# A nanobody against CTP--molybdopterin cytidylyltransferase

The target was CTP--molybdopterin cytidylyltransferase from Rhodobacterales. Its site comprised a proline-containing loop and the neighboring helices.

Target sequence: MSQTAILLLAAGASRRMRGRDKLLEPMGDRPLLRERAETCLRAGAGLTVAVLPPDTPARQSALDGLEIRIVVARDAGLGMAASIRAGIRALPPQVEAALLVLADMPELTSADLAAVLNAHDPTKPRICRGTAEDGRPGHPVLFPARLFPRLLELDGDEGARSLIEAERGNTRAVPLPGRRALTDLDTPEDWARWRKHHTL

Starting nanobody, 120 residues: QVQLVESGGGVVQPGRSLRLSCAASGFTGIVIYMGWYRQAPGKQRELVASIDLRNDATNYADSVKGRFTISRDNSKNTMYLQMNSLKPEDTAVYYCAKYVWENGGFKKYWGQGTQVTVSS

Here is the predicted structure of the unmutated complex.
Amino acid sequence: MSQTAILLLAAGASRRMRGRDKLLEPMGDRPLLRERAETCLRAGAGLTVAVLPPDTPARQSALDGLEIRIVVARDAGLGMAASIRAGIRALPPQVEAALLVLADMPELTSADLAAVLNAHDPTKPRICRGTAEDGRPGHPVLFPARLFPRLLELDGDEGARSLIEAERGNTRAVPLPGRRALTDLDTPEDWARWRKHHTL
Amino acid sequence: QVQLVESGGGVVQPGRSLRLSCAASGFTGIVIYMGWYRQAPGKQRELVASIDLRNDATNYADSVKGRFTISRDNSKNTMYLQMNSLKPEDTAVYYCAKYVWENGGFKKYWGQGTQVTVSS
Repeated sequence: MSQTAILLLAAGASRRMRGRDKLLEPMGDRPLLRERAETCLRAGAGLTVAVLPPDTPARQSALDGLEIRIVVARDAGLGMAASIRAGIRALPPQVEAALLVLADMPELTSADLAAVLNAHDPTKPRICRGTAEDGRPGHPVLFPARLFPRLLELDGDEGARSLIEAERGNTRAVPLPGRRALTDLDTPEDWARWRKHHTL
Repeated sequence: QVQLVESGGGVVQPGRSLRLSCAASGFTGIVIYMGWYRQAPGKQRELVASIDLRNDATNYADSVKGRFTISRDNSKNTMYLQMNSLKPEDTAVYYCAKYVWENGGFKKYWGQGTQVTVSS
């Protein structure tokens, strides 16, 4: 049985939230991070890993009781690459592909994550990438295991952008409804707009 | 004790070929990936080629696609890098590496490097 993993990337700083932790903002009756982790678990990957920064007990507590592996990215403040490296380093050998999920993208559903996971073809392993309905490339992004050595060598703030560009022409697009592949929540104003348009 | 020993480097003219070998010994963990890296003078180290030992899936840097081929011989516990159509920009110290799964994570082991110089 092929095994896929989800890496929930939750090691980012909330620099534009004016001292608040965006991943702990309420999403209904629970923190965003917990809601996103539950969404990942429902998507049906064989393993879910949450990548957290050091010294964030509140984020860790938000995940209490979930069947999720927590990995600490010691250098997460240096950029997205450190978080990706830490997550990939923790994946056991049976994992054939990893779906990178950003914790600050609230519109992606379990079905969306599953659609990208299911696009993985172990006989022709390619990057599989969620897109908006209009074709703009977005998230989540699945990487086959053949690319894990390159993910382990990432550096800087861009995350996997240069690797994805190098694999252009060998990438499978997975259209997702609306603009959910593009929507993130980064500032208090983003949250205010989100809550206004999504009656809870 | 894990040891990785590269061989096959040298000085060659542009357009020629070299074959690098990496012999491994002393490891006890599960080796999942093997790879070749290079570091040119004044540049950062870069991953050139890798092979997934579970299914022989390979990956190459764009600068070497179509010219370099990574392969292995399990009976000799040896990895190879066939380098064809060499260019002066391929001049670098070449290192082999193994990623071993142990203690809940990947650990990378390095060889000592072998020099490849491409000049007329």

All structures and binding effects described here were computed, and none was measured. Numbering runs sequentially along each chain. Each candidate made one replacement in the template, the best design up to that point.

## CDR1 between the target's loop and helix

The first replacement was I32R, in a starting design with no reliable pose from which to read the contacts of I32. Carrying I32R, the nanobody was predicted to bind far better. R32 hydrogen-bonded to the backbone of target P93 and V95, suggesting that its long side chain brought donors within reach of the loop's carbonyls. This became the template.

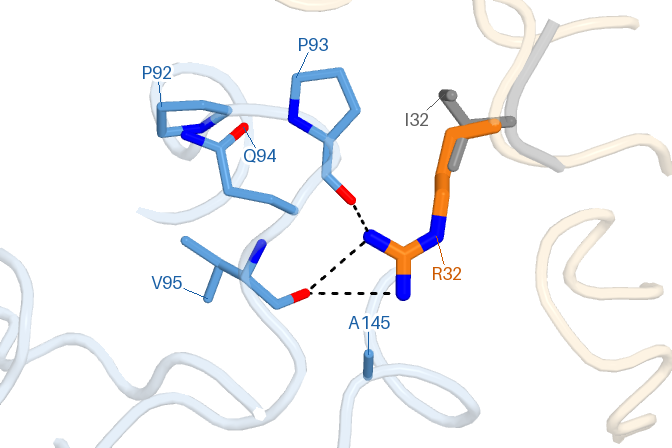
I32R beside target P93 and V95, with the old side chain gray, the new one orange and target residues blue. The close-ups each come from a single predicted structure, whose polar contacts are dashed; only those that persist from model to model count as bonds in the text.

Y33N replaced a tyrosine that lay against target A145, F148 and P149 and hydrogen-bonded to the A145 backbone. My read of the prediction was a large loss in affinity. The candidate found no dependable pose, probably because a small amide could not cover that nonpolar patch. Y33 stayed.

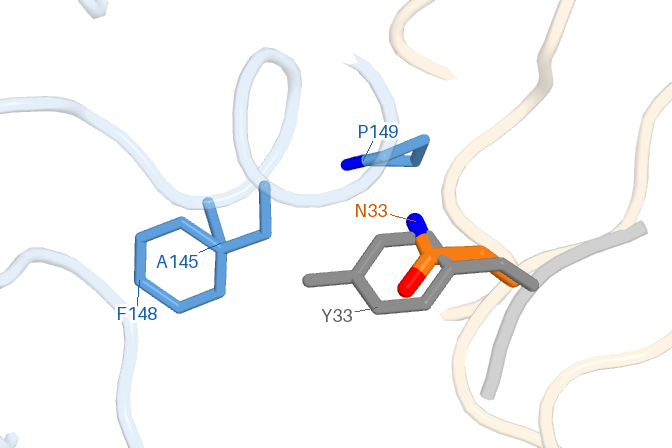
Y33N beside target A145, F148 and P149.

R32Y put a ring in place of the arginine bonded to target P93 and V95. It left the nanobody a much weaker binder in the model, with no settled placement. A rigid phenol presumably could not reproduce arginine's spread of donors. R32 stayed.

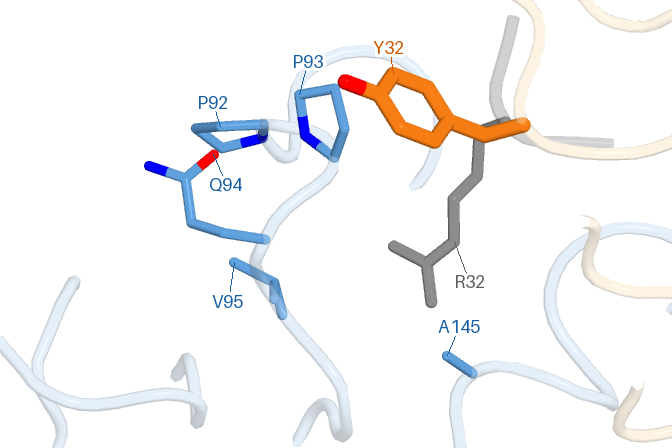
R32Y with target P92 through V95.

Y33E exchanged the ring on target A145, F148 and P149 for an acid. As I saw it, this was a large predicted loss for binding, and it was dropped. The pose was uncertain, but burying a charge on a nonpolar surface would likely be costly.

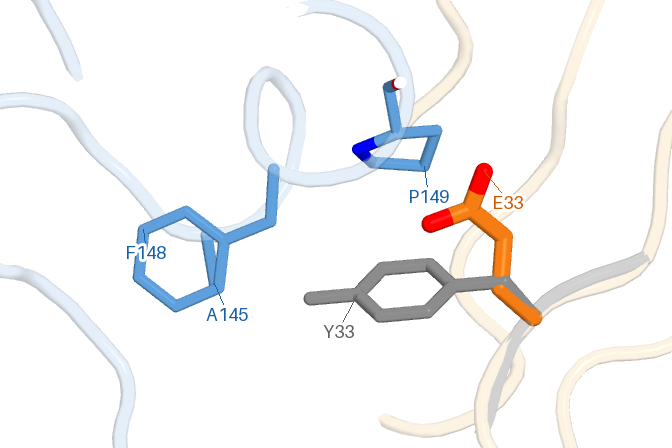
Y33E laid onto the template's pose, near target A145, F148 and P149.

R32D reversed the charge of the residue bonded to the target backbone at P93 and V95. With aspartate, the nanobody was expected to bind far worse than the template, which was retained. No clear pose emerged, plausibly because a short carboxylate cannot donate hydrogen bonds to carbonyls.

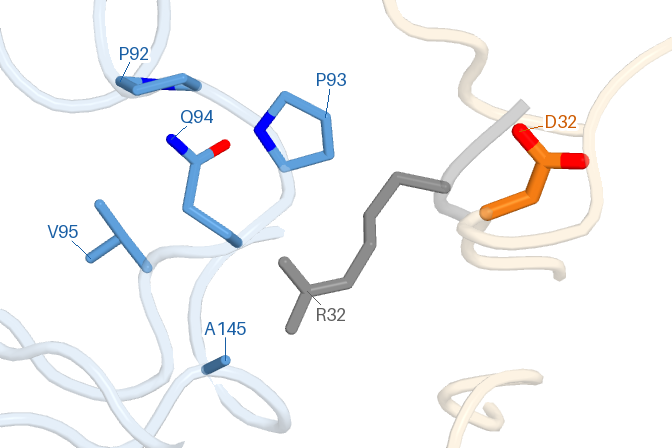
R32D near target P93, V95 and A145.

## CDR3 along the loop

G104W added a bulky ring to a glycine whose backbone hydrogen-bonded to target R69. I read the prediction as probably no real difference, and G104 stayed. W104 made the same bond and nothing more, consistent with a contact that needed only the main chain.

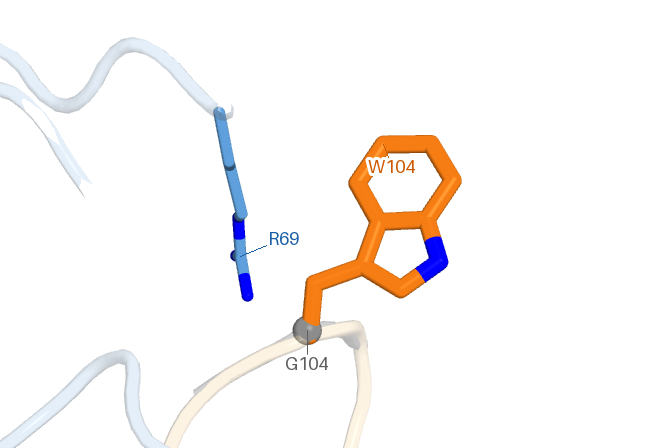
G104W beside target R69.

W101V shrank a tryptophan that rested across target A90, L91, P92 and P93. It left a far weaker predicted binder that could not be placed reliably. Valine was probably too small to span this stretch, and the template kept W101.

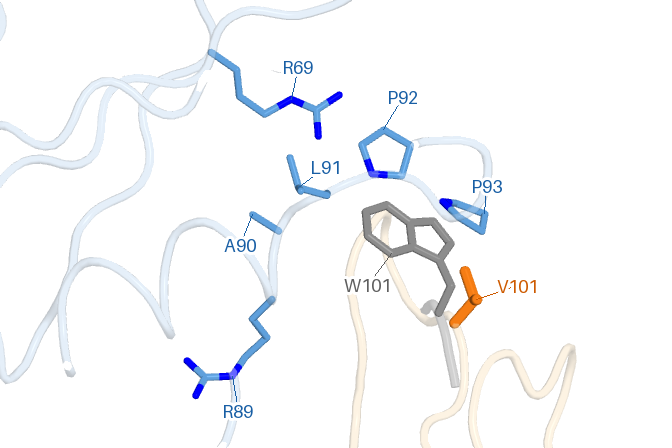
W101V with target R89 through P93.

W101M offered the same stretch, target A90 through P93, a flexible side chain in place of the indole. To my eye, the computed result was a heavy loss for binding, and it was set aside. The pose was again unresolved, suggesting that hydrophobicity alone could not substitute for a broad, flat ring.

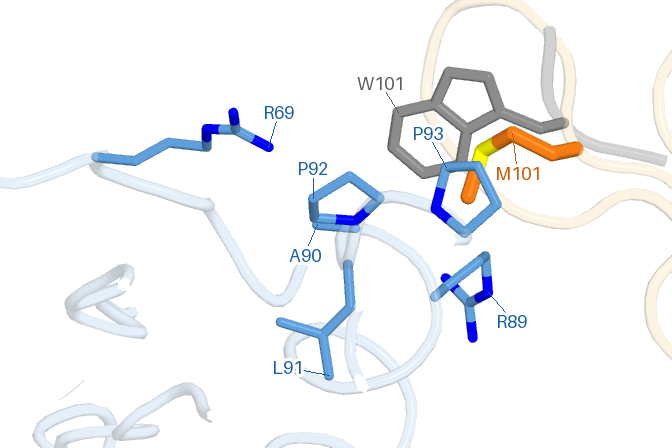
W101M beside target A90, L91, P92 and P93.

## CDR1 at the loop backbone

R32G removed the side chain bonded to target P93 and V95. Carrying it, the nanobody was predicted to bind worse, so R32 stayed. G32 made no lasting contact, and binder V31 took over from I30 against target P93. Binder Y33 and R54 lost their bonds to the target backbone at A145 and Q94, respectively. The loss was milder than with tyrosine or aspartate, perhaps because empty space cost less than a mismatched side chain.

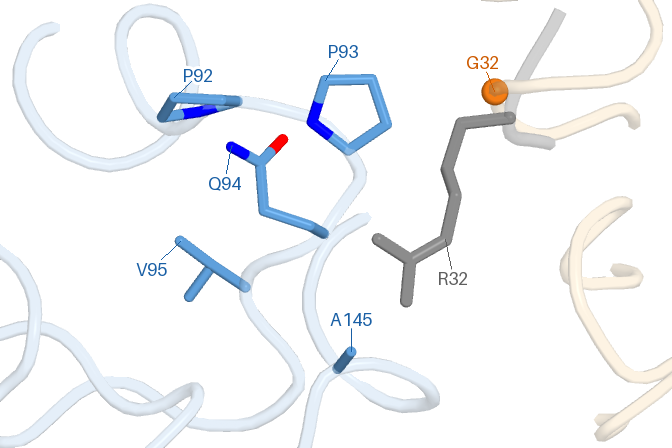
R32G near target P92 through V95.

R32P replaced that same loop-bonding arginine with a compact ring. My read was a probable loss in modelled affinity, and the template stood. P32 lay against target P93 but had no donor to offer. Binder R54 shifted from target Q94 to the V95 backbone, and binder Y33 lost its bond to target A145. The new contacts apparently fell short of replacing arginine's.

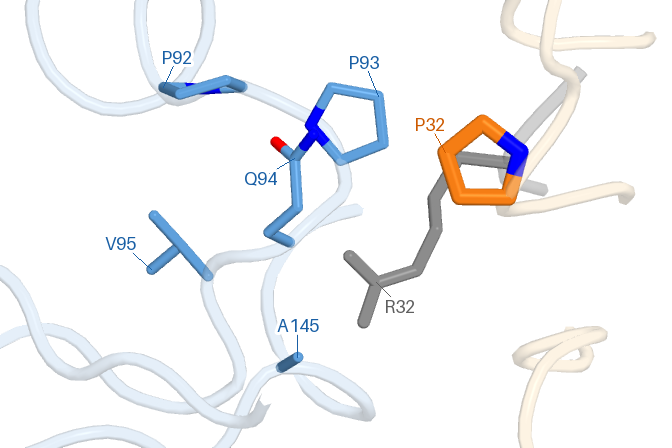
R32P with target P93, Q94, V95 and A145.

## CDR3 near the target's R89

F106Y added a hydroxyl to a ring that touched target R89 and P93, on a residue also paired with R89 backbone to backbone. It left the nanobody a stronger predicted binder and joined I32R in the template. Y106 kept both interactions with R89 but no longer lay on P93, and binder G104 lost its bond to target R69. These contacts did not explain the gain.

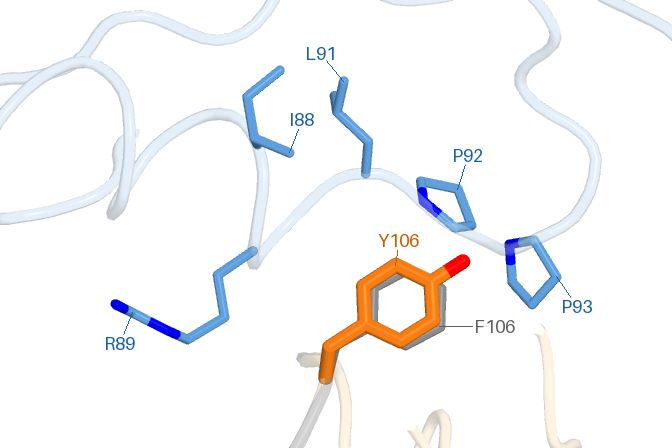
F106Y beside target I88, R89 and P93.

## CDR2 across the site

S50L enlarged a serine that sat against target P149. The way I saw it, this was a large predicted loss for binding, and S50 stayed. L50 still touched P149, but binder L47 lost that contact, and binder N59 and Y60 lost packing and a backbone bond, respectively, at target R150. Binder R54 gained a bond to the target P93 backbone and a salt bridge to E96, while binder Y106 reached target L152. The extra bulk probably levered the nanobody off the helix, outweighing those additions.

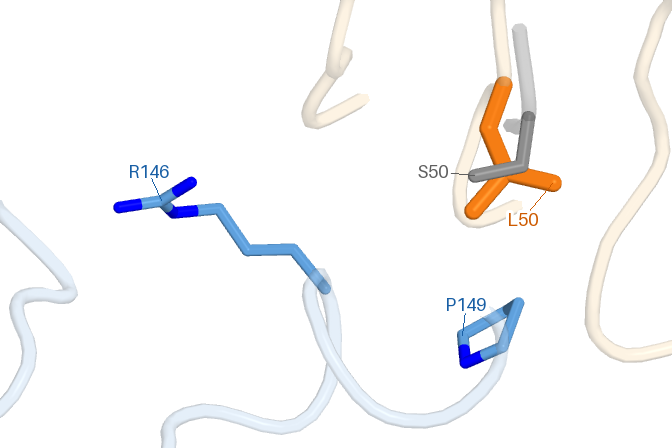
S50L near target R146 and P149.

R54F replaced an arginine that only grazed target S2, P93, V95 and E96. Carrying it, the nanobody was predicted to bind like the template, which kept R54. F54 settled on target P93, and binder G104 regained its bond to target R69. Target E96 formed a salt bridge with binder R32 but also lay near the like-charged binder D52, so gains and costs may have cancelled.

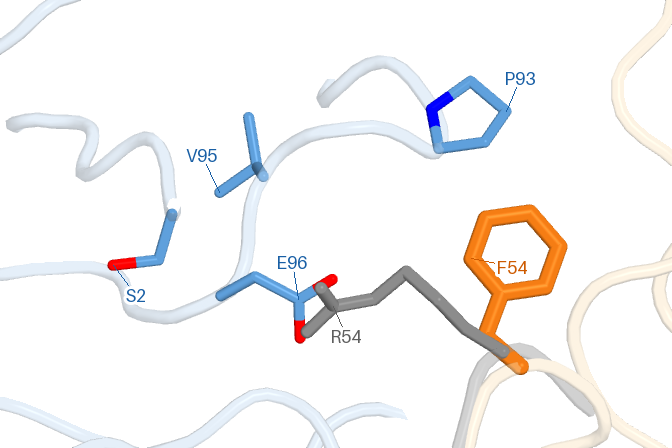
R54F with target S2, P93, V95 and E96.

## CDR1 and CDR3 around the target's prolines

R32Q substituted a neutral amide for the arginine bonded to target P93 and V95. I read the prediction as a large drop in affinity, and R32 stayed. Q32 only brushed P93. Binder R54 took up bonds to both backbone positions, while binder Y99 lost contact with target P149. Glutamine probably lacked the reach or charge, and bonds supplied from elsewhere did not appear to compensate.

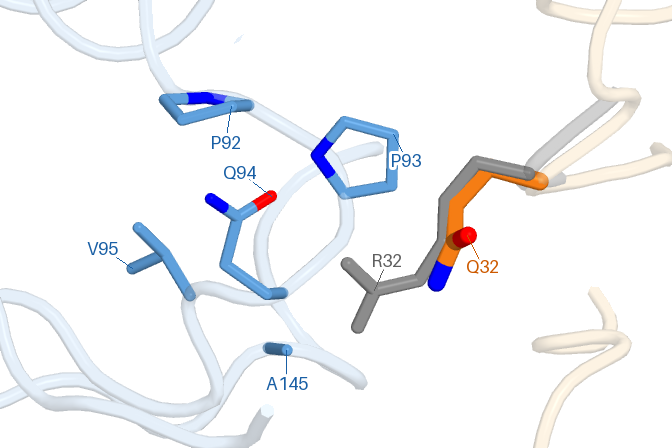
R32Q beside target P93, Q94 and V95.

Y33F removed the hydroxyl bonded to the target A145 backbone, preserving the ring that covered A145, F148 and P149. It left the nanobody a stronger binder in the model and entered the template. F33 kept that packing without the hydrogen bond. Alongside the asparagine and glutamate results, this suggested that the ring mattered most, and that the hydroxyl's bond may not have repaid the cost of shedding water.

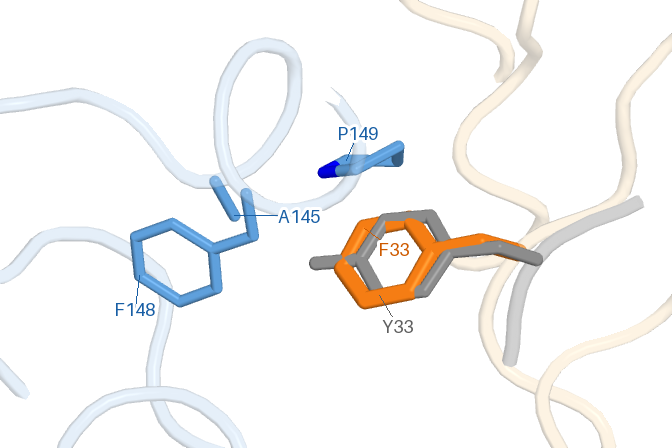
Y33F with target A145, F148 and P149.

W101V was tried on this updated template, where tryptophan still spanned target A90 through P93. As I saw it, the prediction was a loss for binding, and W101 stayed. V101 touched only P93. Binder R54 gained bonds to the target backbone at P93 and Q94, and binder Y99 lost its bond to target E153. Reduced coverage again seemed the cause, though the penalty was smaller than before, perhaps because the improved template could hold a pose.

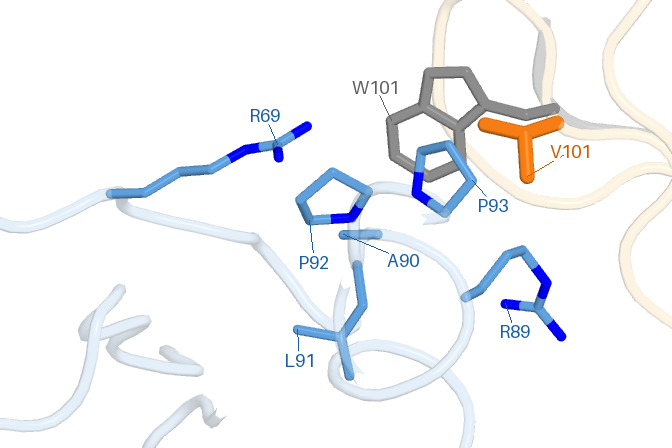
W101V near target A90 through P93.

## The whole interface

The best design carried I32R, Y33F and F106Y, and was predicted to bind far better than the start, with a confidently modelled interface.

Final sequence: QVQLVESGGGVVQPGRSLRLSCAASGFTGIVRFMGWYRQAPGKQRELVASIDLRNDATNYADSVKGRFTISRDNSKNTMYLQMNSLKPEDTAVYYCAKYVWENGGYKKYWGQGTQVTVSS

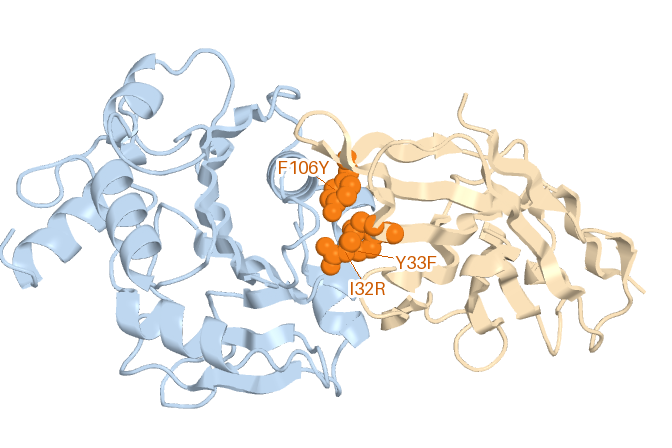
The final complex, with the target pale blue, the binder pale orange and side chains differing from the start as orange spheres.

At the target's loop, the predictions favored arginine at binder position 32, bonding to the P93 and V95 backbone, and tryptophan at 101, covering A90 through P93. They preferred phenylalanine at 33 on target A145, F148 and P149, a small serine at 50 beside P149, and tyrosine at 106 by R89. Untested contacts completed the modelled interface, including binder Y37, Y99 and K108 at target E153, and binder L47, N59 and Y60 at target R150.

Binder positions 54 and 104 each tolerated an aromatic replacement without benefit. The predictions argued against every alternative to arginine tried at 32, an amide or acid at 33, smaller side chains at 101, and leucine's bulk at 50.